Mutating a nanobody against a WD40 repeat protein

Target, a WD40 repeat domain-containing protein from Phaeodactylibacter sp. (possibly a single domain of it): MPAYLLGGIEGNVVLVGADNKRTLLGQHQDIVVHVSFFKKDQFAISSSMDAVHKIWDLRTHQLAATIYLFSEDEGYVITTPDGRFDGNANGFEYILLHR

Starting binder, a 119-residue nanobody: QVKLEESGGGLVQAGRSLRLSCAASEHFDDLLVMGWFRQAPGKERESVAVILIVLDRISYADSVKGRFTISRDNAKKTLYLQMNSLKPEDTAVYYCAAINITNIGKYSWGQGTQVTVSS

Predicted structure:
């Protein structure tokens, strides 16, 4: 049986393995509206109603990155748990102004 | 990491078009971010157009919106930048850049291709 992902209204992101074992990968602060595998099921992405997306490394079950999208100015910021980041000027400006 | 090779630069008259290509050594499924940056003489390198691959979300610099279009061909592992209505201020070395999903926060860079727009 192939593995699958669950995303829920509590913001949980759960991996269900082929053996039906459930692993909580982590949480969003809002409803998870989309989940999918990518890169040959090595990673998962979860998308929340608050326009925050999280990338999970399925070999380690750890958060790999968080992507913040700001729809009105095409701003984005990407962060990692160890404090690295990337983004565009509009993304960085938005975060500084709306913290 | 991923190796990137740009082509398609050259000298072009203002108002005309160019199309840049970037060949990647890896399939785009291995990449988180891919895009075009440019650096004019005496200026800092700046983002031109970026694709967040896994989200298929495109971001353009304000100065190129409506004139430049980023696109890709997954089968050829090639990223494109269509540059229309070129202006002298678009003169720069254009770089292809990417972030591999396994090394987030670190860009890999191509060697660059010169674009010169004459009036």
């Amino acid at each position: 049986m192939p593995a699958y992902l669950l995303g829920g209204i509590e913001g949980n992101v759960v991996l269900v393995g082929a053996d039906n074992k459930r692993t909580l990968l982590g949480q969003h602060q809002d409803i998870v509206v989309h989940v999918s595998f990518f890169k040959k099921d090595q990673f998962a992405i979860s998308s929340s109603m608050d326009a925050v997306h999280k990338i999970w490394d399925l070999r380690t079950h750890q958060l790999a990155a968080t992507i913040y999208l700001f729809s009105e100015d095409e701003g984005y910021v990407i962060t990692t748990p160890d404090g690295r980041f990337d983004g565009n000027a509009n993304g960085f400006e938005y975060i500084l102004l709306h913290r | 990491q991923v190796k990137l090779e740009e082509s398609g630069g050259g000298l072009v008259q203002a108002g005309r078009s160019l199309r840049l290509s970037c060949a990647a050594s890896e399939h785009f499924d291995d990449l988180l971010v891919m895009g075009w940056f440019r650096q004019a003489p005496g200026k800092e390198r700046e983002s031109v157009a970026v694709i967040l691959i896994v989200l298929d979300r495109i971001s353009y610099a304000d100065s190129v919106k409506g004139r430049f279009t980023i696109s890709r061909d997954n089968a050829k592992k090639t990223l494109y930048l269509q540059m229309n209505s070129l202006k002298p201020e678009d003169t720069a070395v254009y770089y292809c850049a990417a972030i591999n999903i396994t090394n987030i926060g670190k860009y890999s860079w191509g060697q660059g291709t010169q674009v010169t727009v004459s009036s």

The site lies mostly on the target's strands and adjoining loops. It offers nonpolar and aromatic side chains, including F38, F43, I45, I55, I67, Y76 and I78, along with charged ones such as K39 and D86. The nanobody meets it mainly through its three binding loops, CDR1, CDR2 and CDR3. Numbering is sequential along each chain, not by an antibody scheme.

Every structure and outcome here is computed, and none comes from a binding measurement. Each round mutates the template, meaning the best binder so far, and is compared with it.

Round 1. What does V54P/I101V, in CDR2 and CDR3, do to the starting binder? Prediction: it ranks better and becomes the template. Binder P54 rests against target F38 and I45, as valine did. Binder V101, one carbon smaller than isoleucine, keeps target F38, K39 and F43 but no longer reaches I55. Compact nonpolar residues seem to suit this patch, although the contacts do not explain the gain, and neither mutation can take the credit alone.

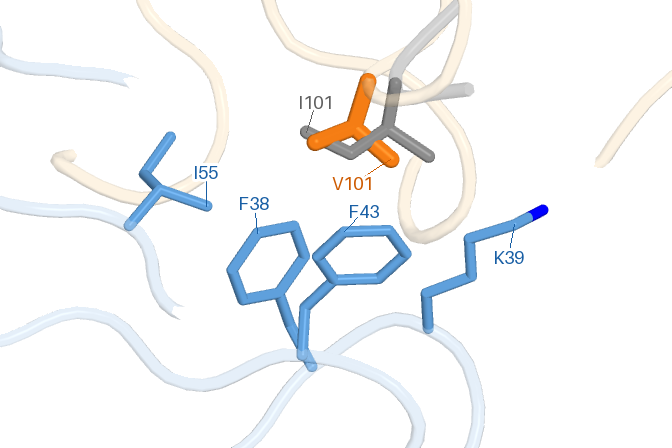
Binder mutation I101V beside target F38, K39, F43 and I55, with the old side chain in gray, the new in orange and target residues in blue. Throughout, dashed lines are the polar contacts of just the one model drawn; the text follows the consensus of the predictions, so the two can differ.

Round 2. How does L52A/T102N, in CDR2 and CDR3, compare? Prediction: it ranks far worse and is dropped. In the template, binder L52 lies against target Y76 and binder T102 against target F43. The mutant cannot be placed on the target with confidence, so its contacts are unknown. Losing most of the leucine side chain is a plausible cause, but asparagine may contribute.

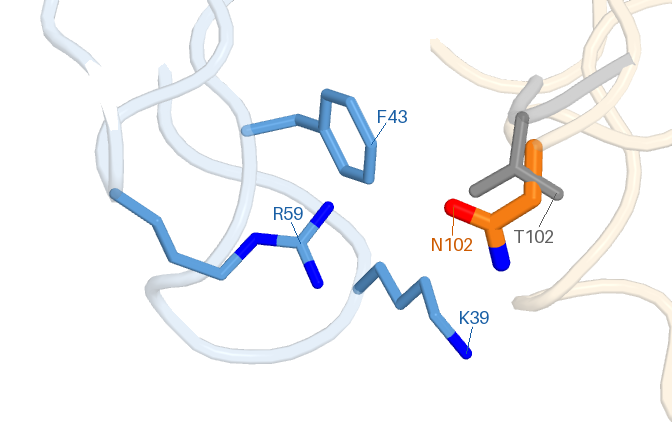
Binder mutation T102N with target K39, F43 and R59.

Round 3. What follows from I104M in CDR3? Prediction: the modelled interface deteriorates sharply, and isoleucine stays. Binder I104 contacts target T80 and makes a backbone hydrogen bond to target R84. Methionine gives up both and lies against target F43, A64 and A65, while binder V101 loses target F38. The flexible, unbranched side chain may seat the loop less well.

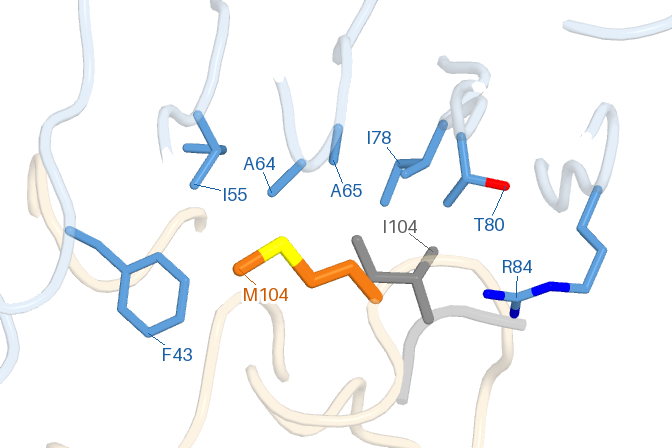
Binder mutation I104M among target F43, I55, A64, A65, I78, T80 and R84.

Round 4. Does S59T in CDR2 change the ranking? Prediction: it ranks about the same, so the template is kept. Binder S59 hydrogen bonds to the backbone of target E74, whereas threonine only grazes target Y76 and N88. That hydrogen bond appears to be dispensable.

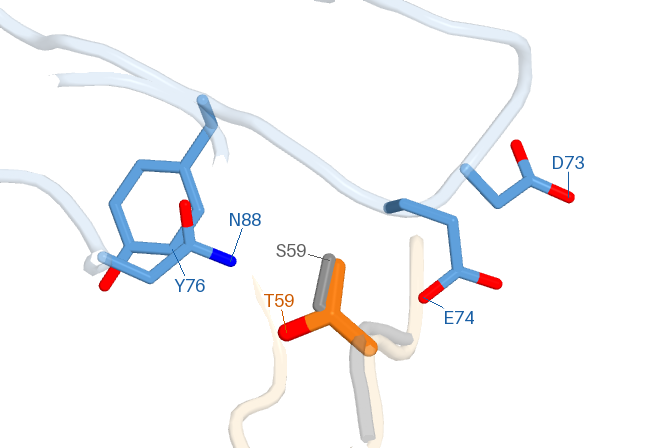
Binder mutation S59T near target D73, E74, Y76 and N88.

Round 5. What happens with P54N/Y107F, in CDR2 and CDR3? Prediction: it ranks far worse and is set aside. No reliable binding arrangement emerges. Asparagine puts a polar amide where binder P54 meets the nonpolar target F38 and I45. Phenylalanine lacks the hydroxyl that lets binder Y107 hydrogen bond to target D86. Either change, or both, could be responsible.

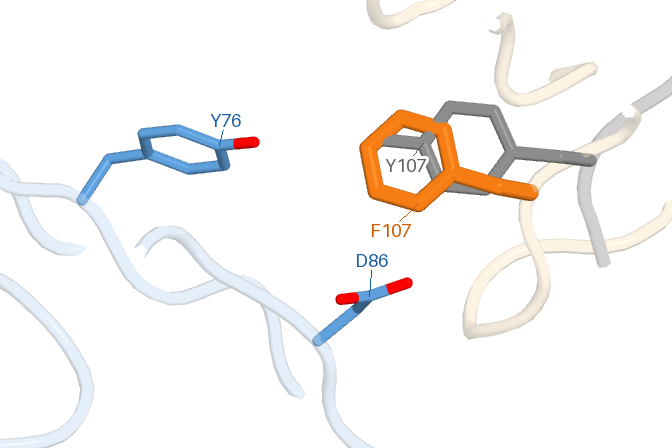
Binder mutation Y107F with target Y76 and D86.

Round 6. How does Y107E in CDR3 fare? Prediction: the modelled interface deteriorates, and tyrosine is retained. Binder E107 still touches target D86, but a hydrogen bond gives way to two negative charges close together. The nanobody shifts, with binder V33 reaching target Y76 and binder S59 losing its bond to target E74. Charge repulsion is the likely cause.

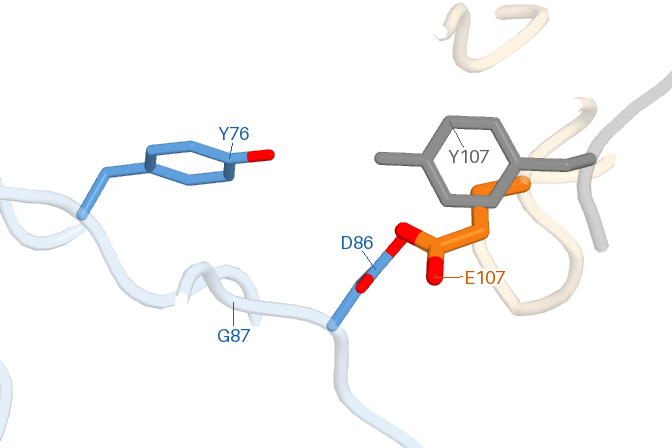
Binder mutation Y107E near target Y76, D86 and G87.

Round 7. Where does D30E/L52H, in CDR1 and CDR2, rank? Prediction: far worse than the template, which stands. Binder E30 preserves the salt bridge to target K39 and adds packing against it. Binder H52 keeps target Y76 and also reaches L69. The contacts alone do not account for the drop. A polar ring may fit poorly among these largely nonpolar neighbors, but the two mutations are not separated.

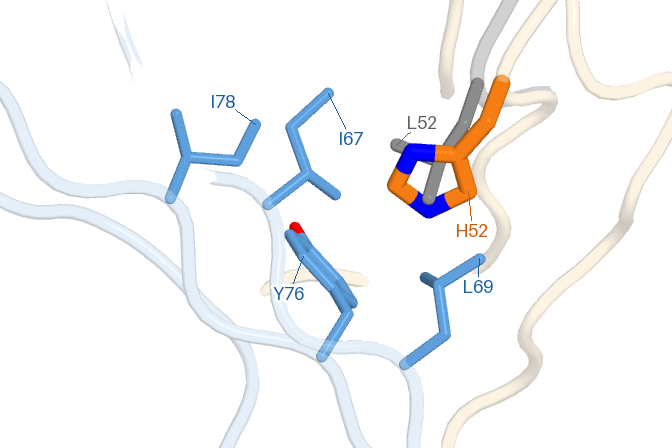
Binder mutation L52H among target I67, L69, Y76 and I78.

Round 8. What is the effect of G105F in CDR3? Prediction: predicted binding is much weaker, so glycine remains. Binder G105 only skims target F85, while phenylalanine presses against target I78, T80, R84, F85 and D86. Touching more residues need not mean fitting better. The ring may crowd this surface, or the loop may need a backbone shape that glycine adopts more easily.

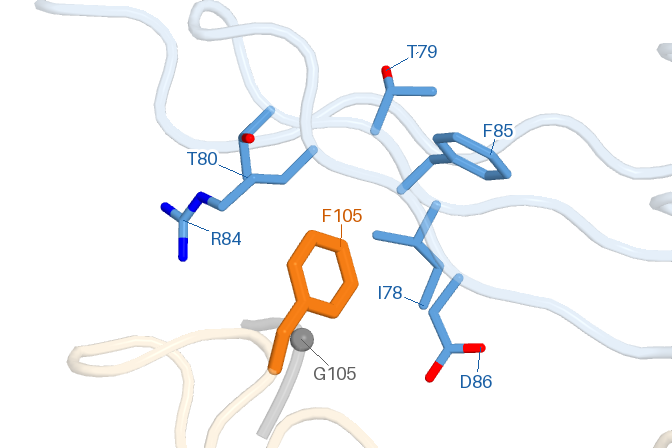
Binder mutation G105F among target I78, T79, T80, R84, F85 and D86.

Round 9. What does D29L do in CDR1? Prediction: the ranking is essentially unchanged, and the mutation is not adopted. Binder D29 is only just in reach of target F38 and K39, and leucine merely brushes K39. With so little side-chain contact, swapping a charge for a hydrocarbon seems to matter little.

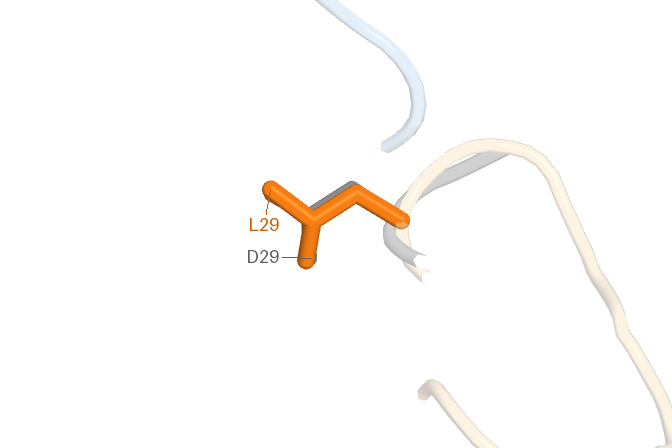
Binder mutation D29L, with no target residue near enough to be drawn.

Round 10. How does the template respond to L52V in CDR2? Prediction: the modelled interface deteriorates greatly, and leucine is kept. Binder L52 rests on target Y76, whereas valine contacts target I67 and L69 instead. Both side chains are hydrophobic, so the difference probably lies in shape: valine is shorter and branches closer to the backbone.

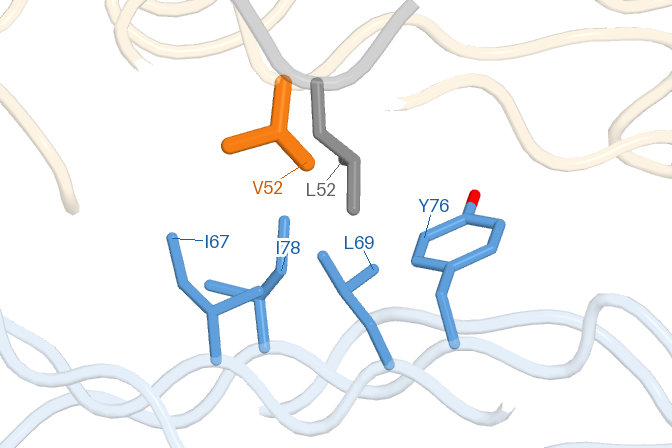
Binder mutation L52V with target I67, L69, Y76 and I78.

Round 11. What comes of S59Y/Y107R, in CDR2 and CDR3? Prediction: it ranks worse and is not carried forward. Binder Y59 exchanges serine's hydrogen bond for packing on target E74, G75 and Y76. Binder R107 forms a salt bridge with target D86 and a hydrogen bond to the backbone of target G87. These contacts look favorable and do not explain the result, which cannot be assigned to either mutation.

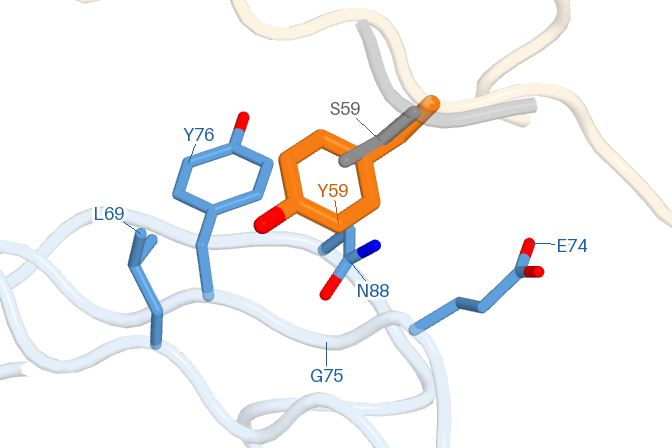
Binder mutation S59Y near target L69, E74, G75, Y76 and N88.

Round 12. How does D30E/V101D, in CDR1 and CDR3, turn out? Prediction: it ranks far worse, leaving the template as it is. The model finds no convincing placement. In the template, binder D30 pairs with target K39, and binder V101 lies against target F38, K39 and F43. Burying a carboxylate beside two aromatic rings would be costly, which makes V101D a suspect. However, D30E also appears in round 7 and cannot be cleared.

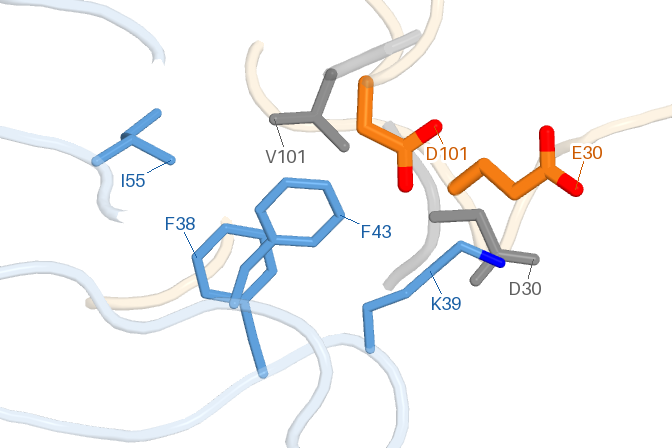
Binder mutations V101D/D30E with target F38, K39, F43 and I55.

Round 13. What changes with P54F in CDR2? Prediction: predicted binding is weaker, and proline stays. Binder P54 contacts both target F38 and I45, but phenylalanine keeps only F38. Binder R57 gains a hydrogen bond to the backbone of target G75, which does not make up the difference. The space seems better suited to a small nonpolar residue.

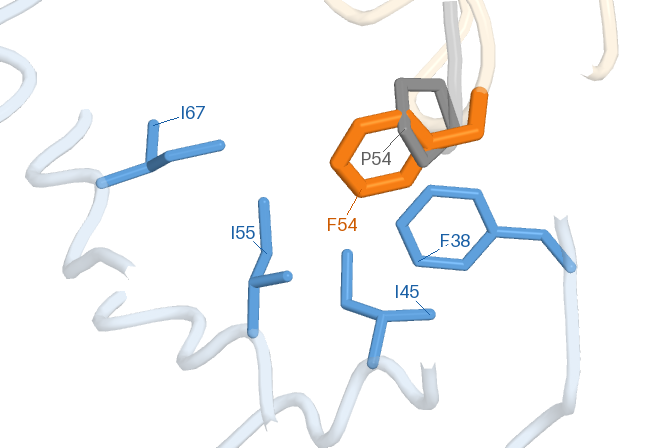
Binder mutation P54F among target F38, I45, I55 and I67.

Round 14. What is the result of T102D in CDR3? Prediction: the modelled interface improves, making this the new template. Binder D102 keeps threonine's contact with target F43 and adds salt bridges to target K39 and R59. Matching these two positive charges probably drives the gain, despite losses elsewhere: binder D30 releases target K39, and binder I104 loses its backbone bond to target R84. Binder S59 moves its hydrogen bond from the backbone of target E74 to that of S71.

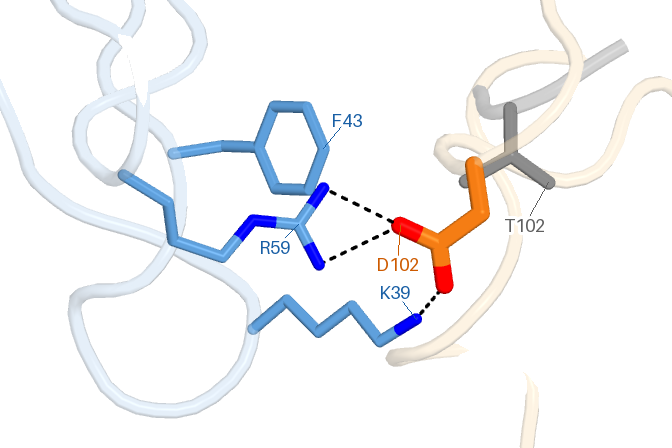
Binder mutation T102D with target K39, F43 and R59.

Round 15. How does V101P in CDR3 compare? Prediction: it ranks better and takes over as the template. Proline touches the same target residues as valine, F38, K39 and F43. The gains appear in CDR1, where binder D29 makes a backbone-to-backbone hydrogen bond with target K39, and binder D30 lies against K39 and forms a salt bridge with target K40. Proline restricts the backbone and may hold CDR3 in a shape that helps the neighboring loop settle.

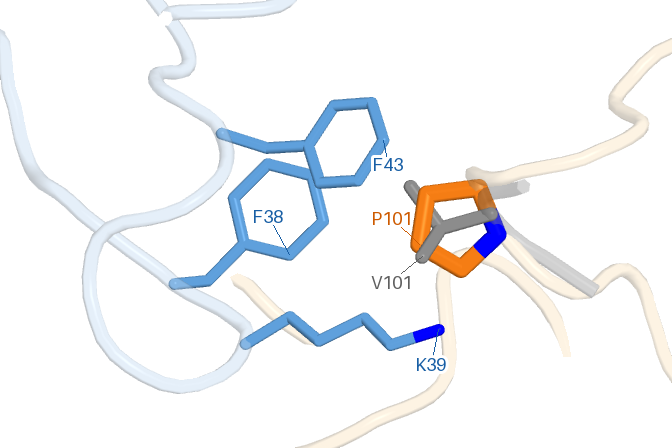
Binder mutation V101P beside target F38, K39 and F43.

Round 16. What does L52M do in CDR2? Prediction: it ranks worse, so leucine remains. In this template, binder L52 sits against target H53, I67 and F70. Methionine keeps I67 but trades the other two for target L69, Y76 and I78. Binder V50 also loses target F70, and binder L55 loses target H34. Leucine's branched shape may be what holds this cluster together.

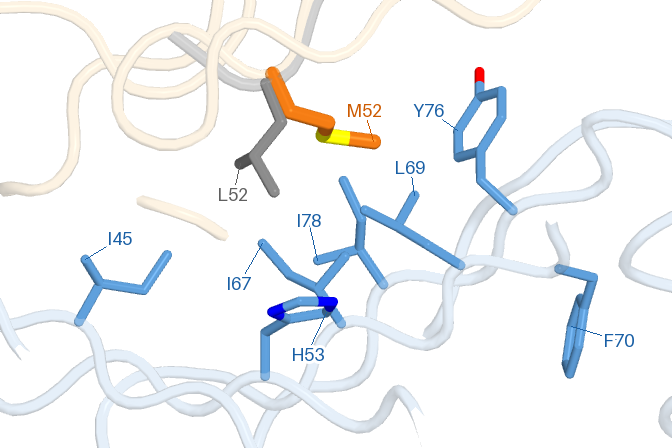
Binder mutation L52M among target I45, H53, I67, L69, F70, Y76 and I78.

Round 17. How does L52V in CDR2 behave on the current template? Prediction: the modelled interface deteriorates, and the mutation is again rejected. Binder V52 contacts target I67 and L69 but misses H53 and F70. As with methionine, binder V50 and L55 lose target F70 and H34, respectively. A shorter and a longer side chain both fall behind, suggesting a specific fit for leucine.

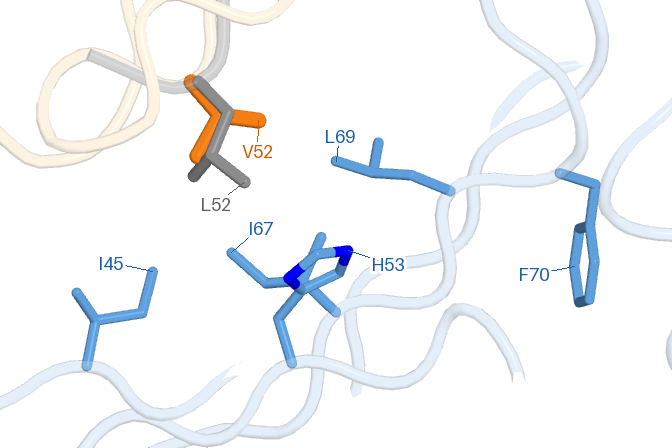
Binder mutation L52V with target I45, H53, I67, L69 and F70.

Round 18. What is the outcome of L55F/I104A, in CDR2 and CDR3? Prediction: predicted binding is far weaker, and both are discarded. Binder F55 keeps target I45 and H53 and adds I67 and L69, but loses H34. Binder I104 now rests on target I55, A64, A65 and T80, whereas alanine loses I55 and scarcely reaches the rest. The CDR1 bonds to target K39 and K40 also disappear. Lost packing at binder position 104 is a plausible cause, though the bulkier F55 may share the blame.

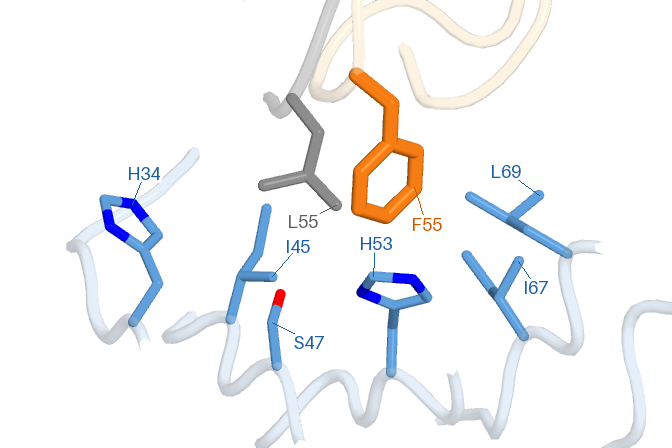
Binder mutation L55F among target H34, I45, S47, H53, I67 and L69.

Round 19. What happens with V33A in CDR1? Prediction: it ranks far worse, and valine is retained. Binder V33 packs against target F70, while alanine makes no lasting contact with the target. Binder V50 loses F70 too, and binder L32 and S47 lose target F38 and Y76, respectively. Valine's two methyl groups appear to support a wider hydrophobic cluster.

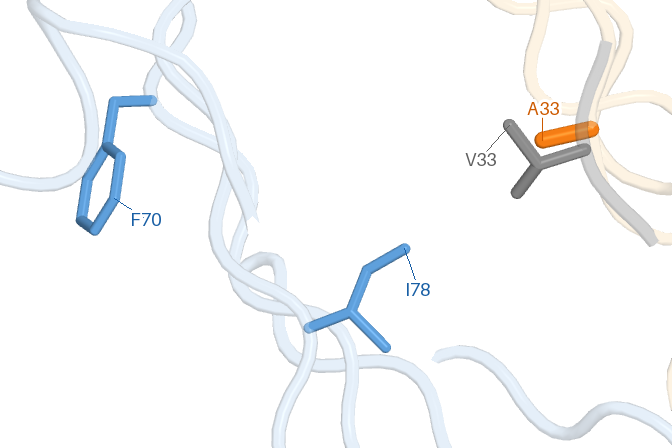
Binder mutation V33A with target F70 and I78.

The best design is the round 15 template, which carries V54P/I101P/T102D relative to the start. It ranks far better than the starting binder, and its interface is predicted with confidence.

Final binder: QVKLEESGGGLVQAGRSLRLSCAASEHFDDLLVMGWFRQAPGKERESVAVILIPLDRISYADSVKGRFTISRDNAKKTLYLQMNSLKPEDTAVYYCAAINPDNIGKYSWGQGTQVTVSS

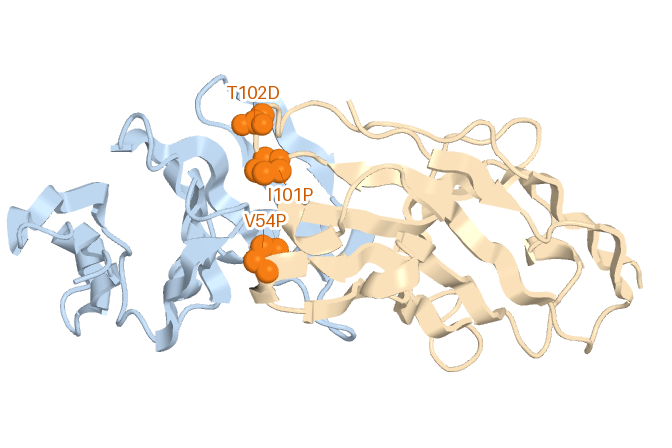
The whole final complex, with the target in pale blue, the binder in pale orange and side chains that differ from the start as orange spheres.

What does this target want from a binder? The predictions favor compact nonpolar residues over target F38, F43 and I45, with proline at binder positions 54 and 101. They favor aspartate at binder position 102, facing target K39 and R59, while binder D30 pairs with target K40. Around target F70, they favor valine at binder position 33 and leucine at 52, with binder V50 and L55 completing the neighboring packing. In CDR3, the best design keeps isoleucine at 104 against target I55, A64, A65 and T80, glycine at 105, and tyrosine at 107 to hydrogen bond with target D86.

The predictions argue against large rings at binder positions 54 and 105, a negative charge facing target D86, trimming binder V33, and replacing binder L52 or I104 even with similar hydrophobic residues. Polar side chains at binder positions 54 and 101 also look risky, though they appear only in paired mutations. D29L and S59T make little difference on the earlier template. Throughout, matching shape and charge appears to count for more than adding contacts.